Target, a HigB family toxin of a type II toxin-antitoxin system from Dyadobacter: MLIEGTRILIKLKLKNQGNTKLTKAIENLIADFESIECISTENFQTLRKDADKVHSNGIYFLNIHHHRVLVLIEFEENEATVLWAGSHDEYVSIFKNNKRSIEKWLKSNNILK

Starting design, an 82-residue minibinder: QNLDGKRAIIRTARKKGHLYVLLSSDDGSERFFIEPLVPWDSPEAMDFMSKLLAYEDKDAAKALAVAEEFAGKGLVSLRPLN

The two are predicted to dock like this:
Amino acid sequence: MLIEGTRILIKLKLKNQGNTKLTKAIENLIADFESIECISTENFQTLRKDADKVHSNGIYFLNIHHHRVLVLIEFEENEATVLWAGSHDEYVSIFKNNKRSIEKWLKSNNILK
Amino acid sequence: QNLDGKRAIIRTARKKGHLYVLLSSDDGSERFFIEPLVPWDSPEAMDFMSKLLAYEDKDAAKALAVAEEFAGKGLVSLRPLN
């Protein structure tokens, strides 16, 4: 599939030079998205078992080596969009491990509504 | 092309192992399509992206100058979309 918003992952790589496990995890994430076609949530979660669906619009958190990545998957368009990436501590600070805070962030960033 | 006083907006996408870059002025008046001619994870492509992204939301003329430098080295293609 096409992957948009990859500058966010490029910035994460550049900010964490020398972290070879994170760099490899980012490359593997992009390769996984490029190699798959998802027609449903079940198909996607079969390929990425760590995917946590956080909204019915096809929005998921993924885990990559002590970091989180927020993605929107548009199944009909065969596209993924990276919306956010950060360390586990940044994730907890912003999203507070709850769906209400995640939804508020999505609305504040004009991803919902 | 007039980028004076304008800020750079940078968008990137990946498809089938290729990196695509759109450089725009913040008012949308100037747009440039950039395609690295080397693998996206190569040192050369990462060097380009590091230098280009240093001007994200900053001086659009300097961002374009980075793209022009790398195009002159044959490492990216650069095309206006006006």
């Amino acid at each position: 599939m096409l992957i948009e918003g990859t500058r966010i992952l490029i910035k994460l790589k550049l900010k964490n030079q020398g972290n070879t496990k994170l760099t490899k995890a980012i490359e593997n994430l992009i390769a996984d998205f490029e190699s798959i076609e998802c027609i449903s949530t079940e198909n996607f979660q079969t390929l990425r078992k760590d995917a946590d669906k956080v909204h019915s619009n096809g929005i998921y958190f993924l885990n990559i080596h002590h970091h989180r990545v927020l993605v929107l998957i548009e199944f009909e368009e065969n596209e993924a969009t990276v919306l956010w990436a950060g360390s586990h501590d940044e994730y907890v600070s912003i999203f507070k491990n709850n769906k209400r805070s995640i939804e508020k962030w999505l609305k504040s960033n004009n991803i919902l509504k | 092309q007039n980028l004076d006083g304008k800020r750079a907006i940078i968008r990137t996408a990946r498809k089938k192992g290729h990196l695509y870059v759109l450089l725009s002025s913040d008012d949308g008046s100037e747009r440039f399509f950039i395609e690295p001619l080397v693998p996206w994870d190569s040192p050369e492509a990462m060097d380009f992206m590091s230098k280009l992204l240093a001007y994200e939301d900053k001086d659009a003329a300097k961002a374009l100058a980075v793209a022009e430098e790398f195009a002159g080295k044959g490492l990216v293609s650069l095309r206006p979309l006006n």

The site combined the target's N-terminal strand (L2, I3, E4) with a helical surface formed by T6, R7, I10, K11, K13, L14, E27, I30 and E34. The binder's first strand ran alongside the target's strand, while its first helix and nearby loops covered the helical surface.

All structures and binding changes here were predicted by a model, and none was observed. Each variant was made from the best design so far, the template, and compared with it. Swaps always refer to the binder.

## Variant 1

L53F+E56D altered helix residue L53, which rested on target K11, and loop residue E56, which formed salt bridges with target R7 and K11. On the matter of this pair, predicted binding suffered badly. F53 spread onto target R7 and I10, but D56 bridged only to K11. Aspartate was perhaps too short to reach both charges.

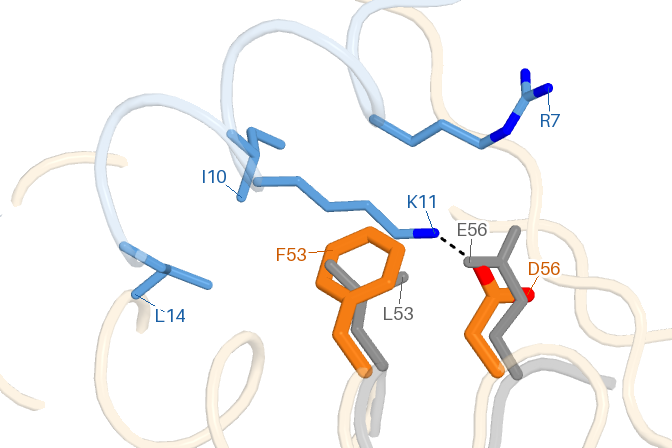
L53F+E56D beside target R7, I10, K11 and L14, with old side chains gray, new ones orange and target residues blue. In every panel, a dashed line is a polar contact in that particular model; the text follows the consensus of the predictions, so the two can differ.

## Variant 2

T12R+R14L+E56Q changed E56 and two strand residues. T12 hydrogen-bonded to target G5, T6 and R7, while R14 paired backbones with target I3, touched I3, T6 and I30, and bridged to E34. The mutant was predicted to bind far less avidly than the template. The model could not place it reliably. Lost salt bridges and an arginine next to target R7 were plausible, inseparable causes.

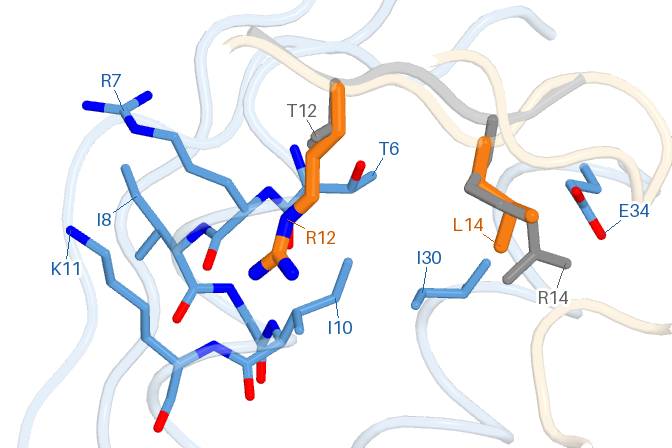
T12R+R14L laid onto the template's pose, near target T6, R7, I10, I30 and E34.

## Variant 3

I10E+T12E+K15H rewrote the first strand, where binder I10 grazed target R7, T12 supplied hydrogen bonds and K15 lay against target L2. In this model, the swaps appeared to leave the binder much worse at binding. No dependable pose emerged. Glutamates may have unsettled the strand or its pairing, though no one swap could be blamed.

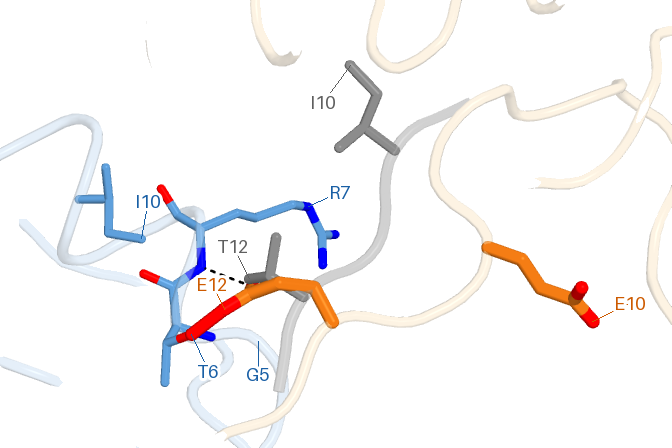
I10E+T12E near target G5, T6, R7 and I10.

## Variant 4

E56L replaced only the acid that engaged target R7 and K11. Given this swap, the model expected greatly diminished binding. The complex had no convincing arrangement. Leucine cannot form salt bridges, which suggested that those charge pairs were an important anchor.

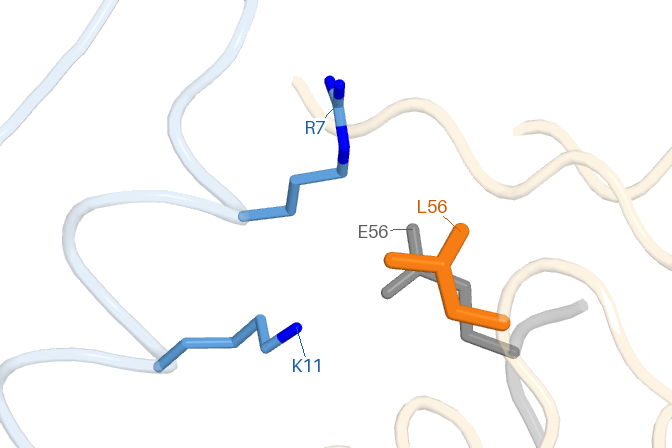
E56L near target R7 and K11.

## Variant 5

T12I+K16Q removed the hydroxyl of T12, at the target's G5 to R7 segment, and changed loop residue K16, which brushed target E34. For this pair, predicted binding suffered. I12 kept the backbone pairing and leaned on target T6, R7 and I10, but lost threonine's other hydrogen bonds, while Q16 still only brushed E34. The missing hydroxyl was the likelier cause.

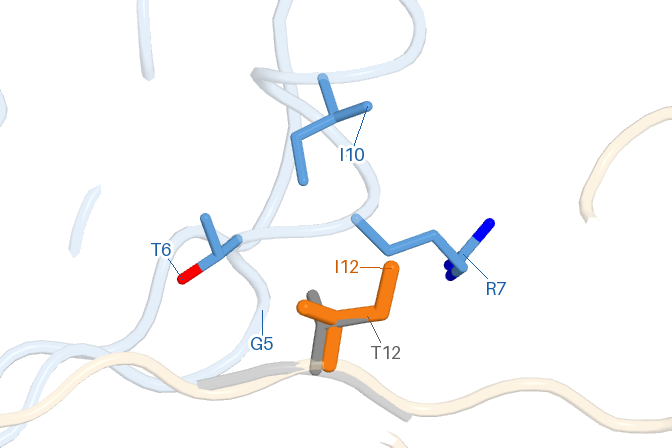
T12I beside target G5, T6, R7 and I10.

## Variant 6

K15D+D41N+L53F changed K15 on target L2, L53 on target K11, and loop residue D41, which sat near the like charge of target E27. The mutant was predicted to bind more avidly, and it became the template. D15 stayed on L2, N41 settled against E27, and F53 covered target R7, I10, K11 and L14, although binder R11 lost a salt bridge to target E4. Relieved repulsion and broader packing could both have helped. Since F53 was tolerated here, E56D became the main suspect in variant 1.

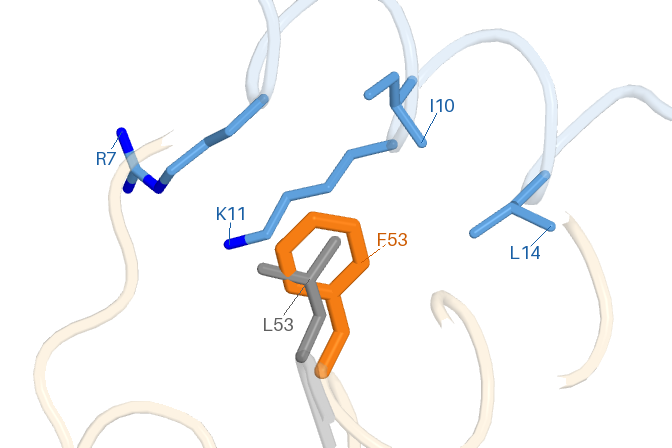
L53F beside target R7, I10, K11 and L14.

## Variant 7

L19R+S50T altered L19, which touched target I10 from the second strand, and helix residue S50, which touched target L14. In this model, the pair appeared to leave the binder far worse at binding. Its position on the target was unresolved. A long, charged arginine probably suited the hydrophobic patch poorly, but T50 was never tested alone.

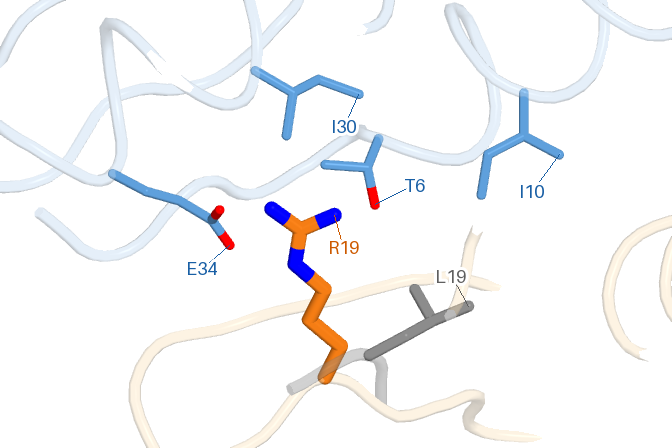
L19R laid onto the template's pose, near target T6, I10, I30 and E34.

## Variant 8

M49Q put an amide in place of a helix methionine lying on target I10. Given this swap, the model expected diminished binding. Q49 still reached I10, but binder M46, S50 and F53 all lost touch with target L14. A polar group on this hydrophobic face may have changed how the helix sat.

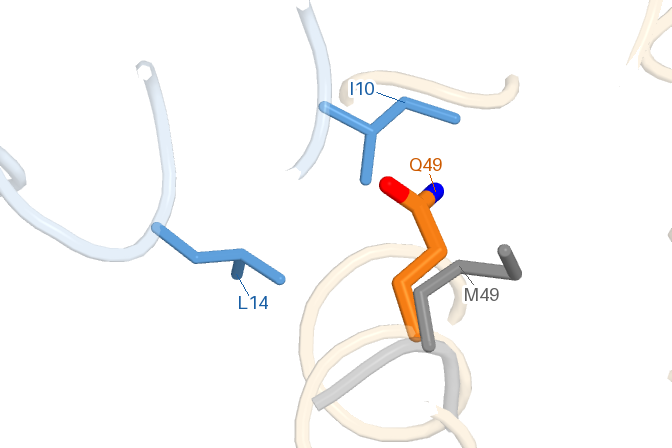
M49Q near target I10 and L14.

## Variant 9

D15I made the strand residue against target L2 hydrophobic. On the matter of D15I, predicted binding suffered. I15 still met L2, while binder R14 stopped packing against target I3. Matching a leucine with an isoleucine looked sensible, and the contacts did not clearly explain the result.

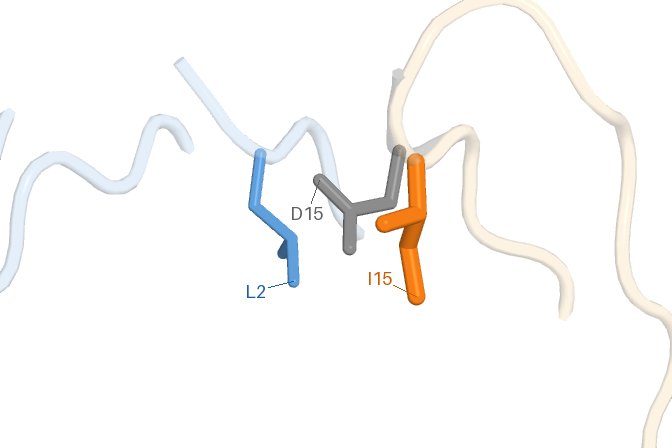
D15I beside target L2.

## Variant 10

A13S+L19G changed A13, which touched target E4 and made a backbone hydrogen bond to T6, and removed the L19 side chain from target I10. The mutant was predicted to bind more avidly, and both swaps entered the template. S13 kept alanine's contacts, and G19 made no lasting ones. Removing leucine may have eased crowding, but the contacts showed no clear source for the gain.

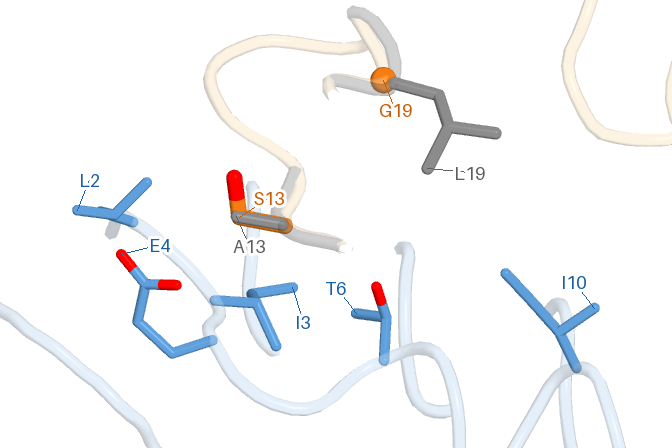
A13S+L19G near target L2, I3, E4, T6 and I10.

## Variant 11

S13M lengthened the residue next to target E4 and T6. In this model, it appeared to leave the binder about as good at binding as before, and S13 was kept. M13 made the same contacts, and binder R11 regained its salt bridge to E4. The hydrogen bond here came from the backbone, which probably explained the tolerance.

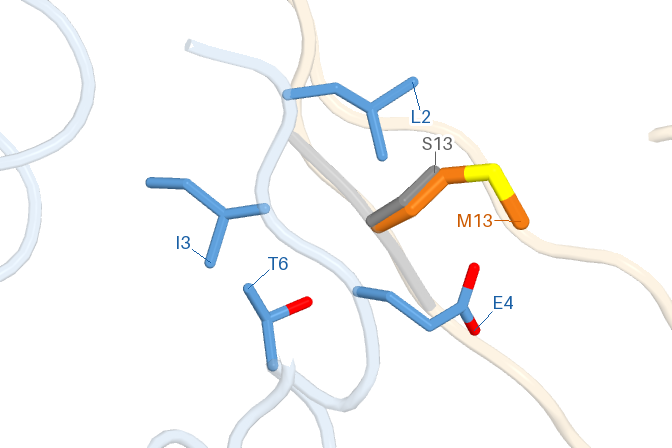
S13M near target L2, I3, E4 and T6.

## Variant 12

S50D+F53Y+E56W changed S50 on target L14, F53 across target R7, I10, K11 and L14, and the salt-bridging E56. Given these swaps, the model expected sharply diminished binding. It found no trustworthy docking arrangement. The variant brought polar groups to the hydrophobic patch and removed the acid, and either could have contributed.

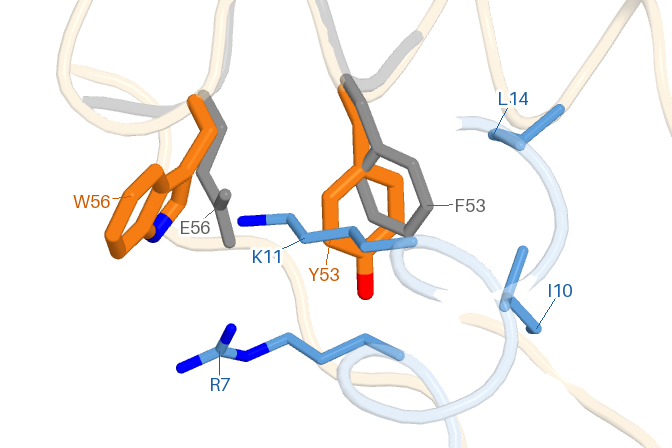
F53Y+E56W laid onto the template's pose, near target R7, I10, K11 and L14.

## Variant 13

I10M+R14D altered binder I10, whose backbone hydrogen-bonded to target R7, and R14, which touched target I3, T6 and I30 and bridged to E34. With this pair, predicted binding suffered severely. The pose was left uncertain. Aspartate would have faced a like charge in E34 and offered I30 little, though I10M may have shared the cost.

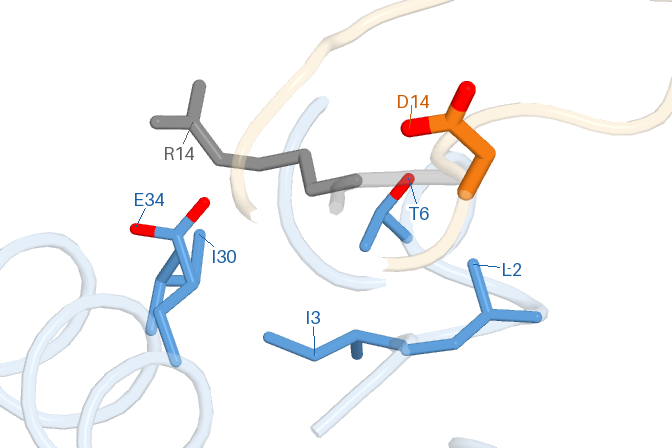
R14D laid onto the template's pose, near target L2, I3, T6, I30 and E34.

## Variant 14

F53L restored leucine where the ring covered target R7, I10, K11 and L14. The mutant was predicted to bind much as the template did, and F53 stayed. L53 reached only R7 and K11. The extra coverage therefore seemed dispensable, pointing to K15D or D41N as the likelier source of the gain in variant 6.

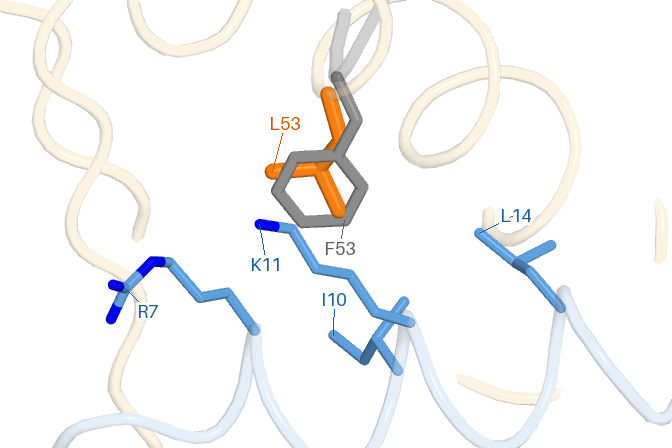
F53L beside target R7, I10, K11 and L14.

## Variant 15

H18K changed a second-strand residue with only glancing contact to target E34. In this model, it appeared to leave the binder no better or worse at binding, and it was not kept. K18 formed no salt bridge, probably because it lay too far out to use its charge.

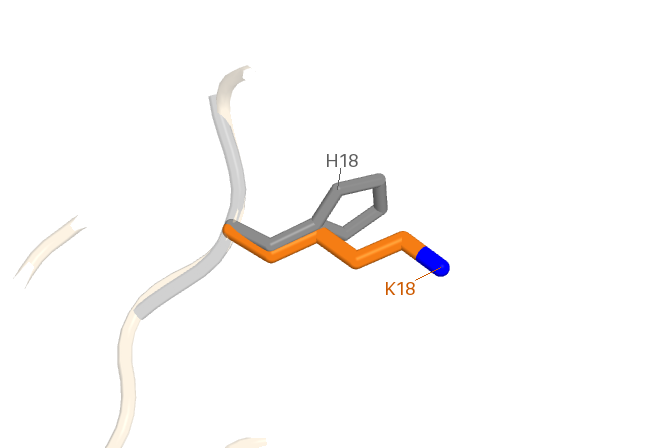
H18K, with no target residue close enough to be drawn.

## Variant 16

R14I replaced the arginine that bridged to target E34 and lay along I3, T6 and I30. Given this swap, the model expected improved binding, and the variant became the template. I14 kept the backbone pairing with I3 and the packing on T6 and I30. The salt bridge disappeared, but binder K16 gained a backbone hydrogen bond to E34, and binder M46 reached target I10. Isoleucine's branched, strand-favoring side chain probably suited this spot. Leucine had been tried only alongside other swaps, so variant 2 said little about it.

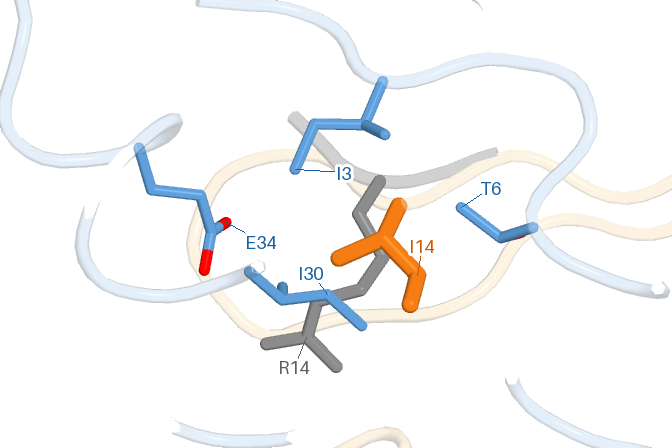
R14I beside target I3, T6, I30 and E34.

## Variant 17

D15T+K16Y+F53Y changed D15 on target L2, K16 with its backbone bond to target E34, and F53 on the helical patch. On the matter of these swaps, predicted binding suffered heavily. T15 only grazed L2 and E34, Y16 kept the backbone bond, and Y53 lost target I10 and L14. Binder T12 also lost its backbone pairing with target G5 and T6. Leucine had given up I10 and L14 without penalty, so the disturbed strand seemed the better explanation, whichever swap caused it.

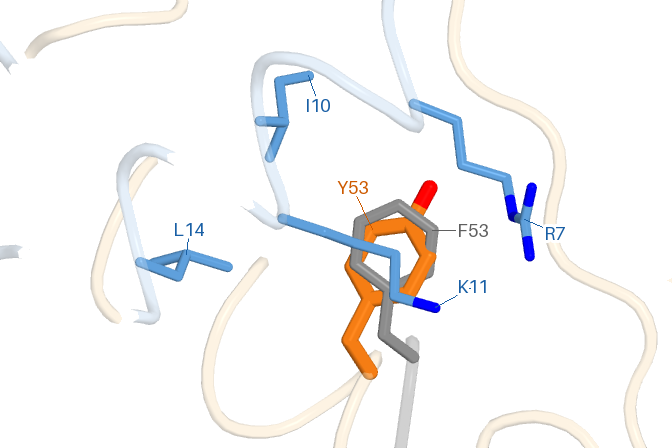
F53Y near target R7, I10, K11 and L14.

## Variant 18

D15S+S50R altered D15 on target L2 and S50 on target L14. The mutant was predicted to bind about as avidly as the template, which was retained. S15 made only faint contact with L2 and E34, while R50 still rested on L14. Both positions seemed to have some latitude, unless the effects cancelled.

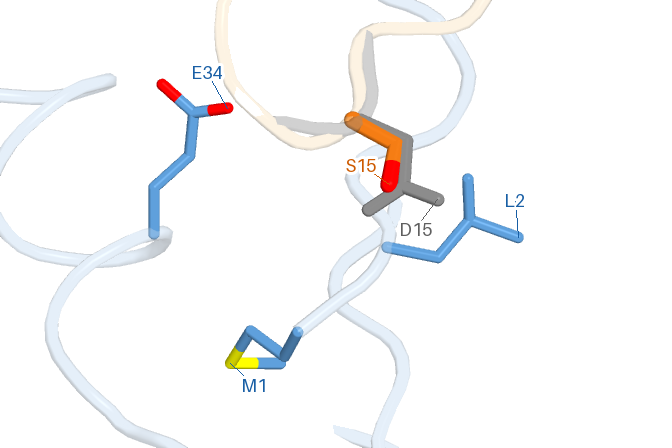
D15S near target M1, L2 and E34.

## Variant 19

E56W put a large aromatic in place of the acid bridging target R7 and K11. In this model, it appeared to leave the binder worse at binding. W56 lay against R7, with neither salt bridge remaining. That packing may have offered partial compensation, but apparently did not replace the charge pairs.

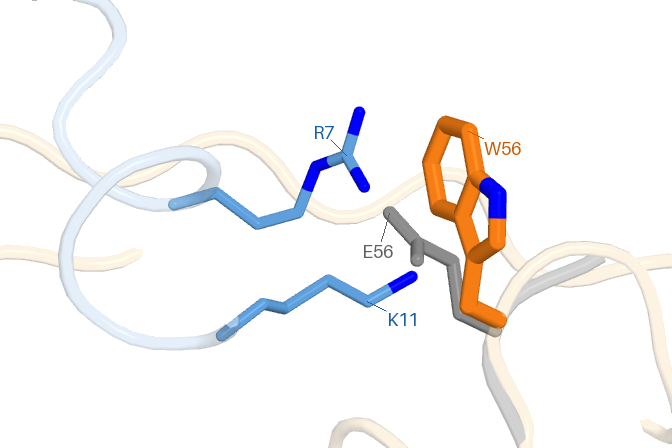
E56W near target R7 and K11.

## The final design

The best design was variant 16, carrying A13S+R14I+K15D+L19G+D41N+L53F. It was predicted to bind far better than the starting design, with a confidently modelled interface.

Final sequence: QNLDGKRAIIRTSIDKGHGYVLLSSDDGSERFFIEPLVPWNSPEAMDFMSKLFAYEDKDAAKALAVAEEFAGKGLVSLRPLN

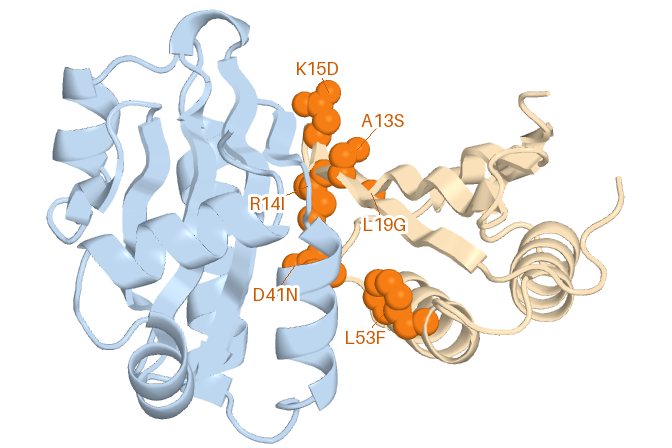
The whole final complex, with the target pale blue, the binder pale orange and side chains that differ from the start as orange spheres.

## What this target wanted

The predictions favored a binder strand paired with target I3, G5 and T6, with threonine at position 12 adding hydrogen bonds and isoleucine at 14 packing on target T6 and I30. Binder backbone at 16 and 17 served target E34 without a salt bridge. At 56 they favored glutamate, which reached both target R7 and K11, and every variant that replaced it fared worse.

Between these anchors, the favored designs covered target I10 and L14 with a largely hydrophobic face built from binder W40, M46, M49 and F53. Leucine did about as well at 53, while W40 and M46 were never varied. Neutral asparagine at 41, facing target E27, and glycine at 19 both arrived in improved variants, though neither was tested alone. Positions 13 and 18 tolerated change.

The predictions argued against glutamine at 49, isoleucine at 15 and anything that loosened the strand pairing. On the weaker evidence of combined swaps, they also discouraged charged residues at 12, aspartate at 14, arginine at 19 and tyrosine at 53.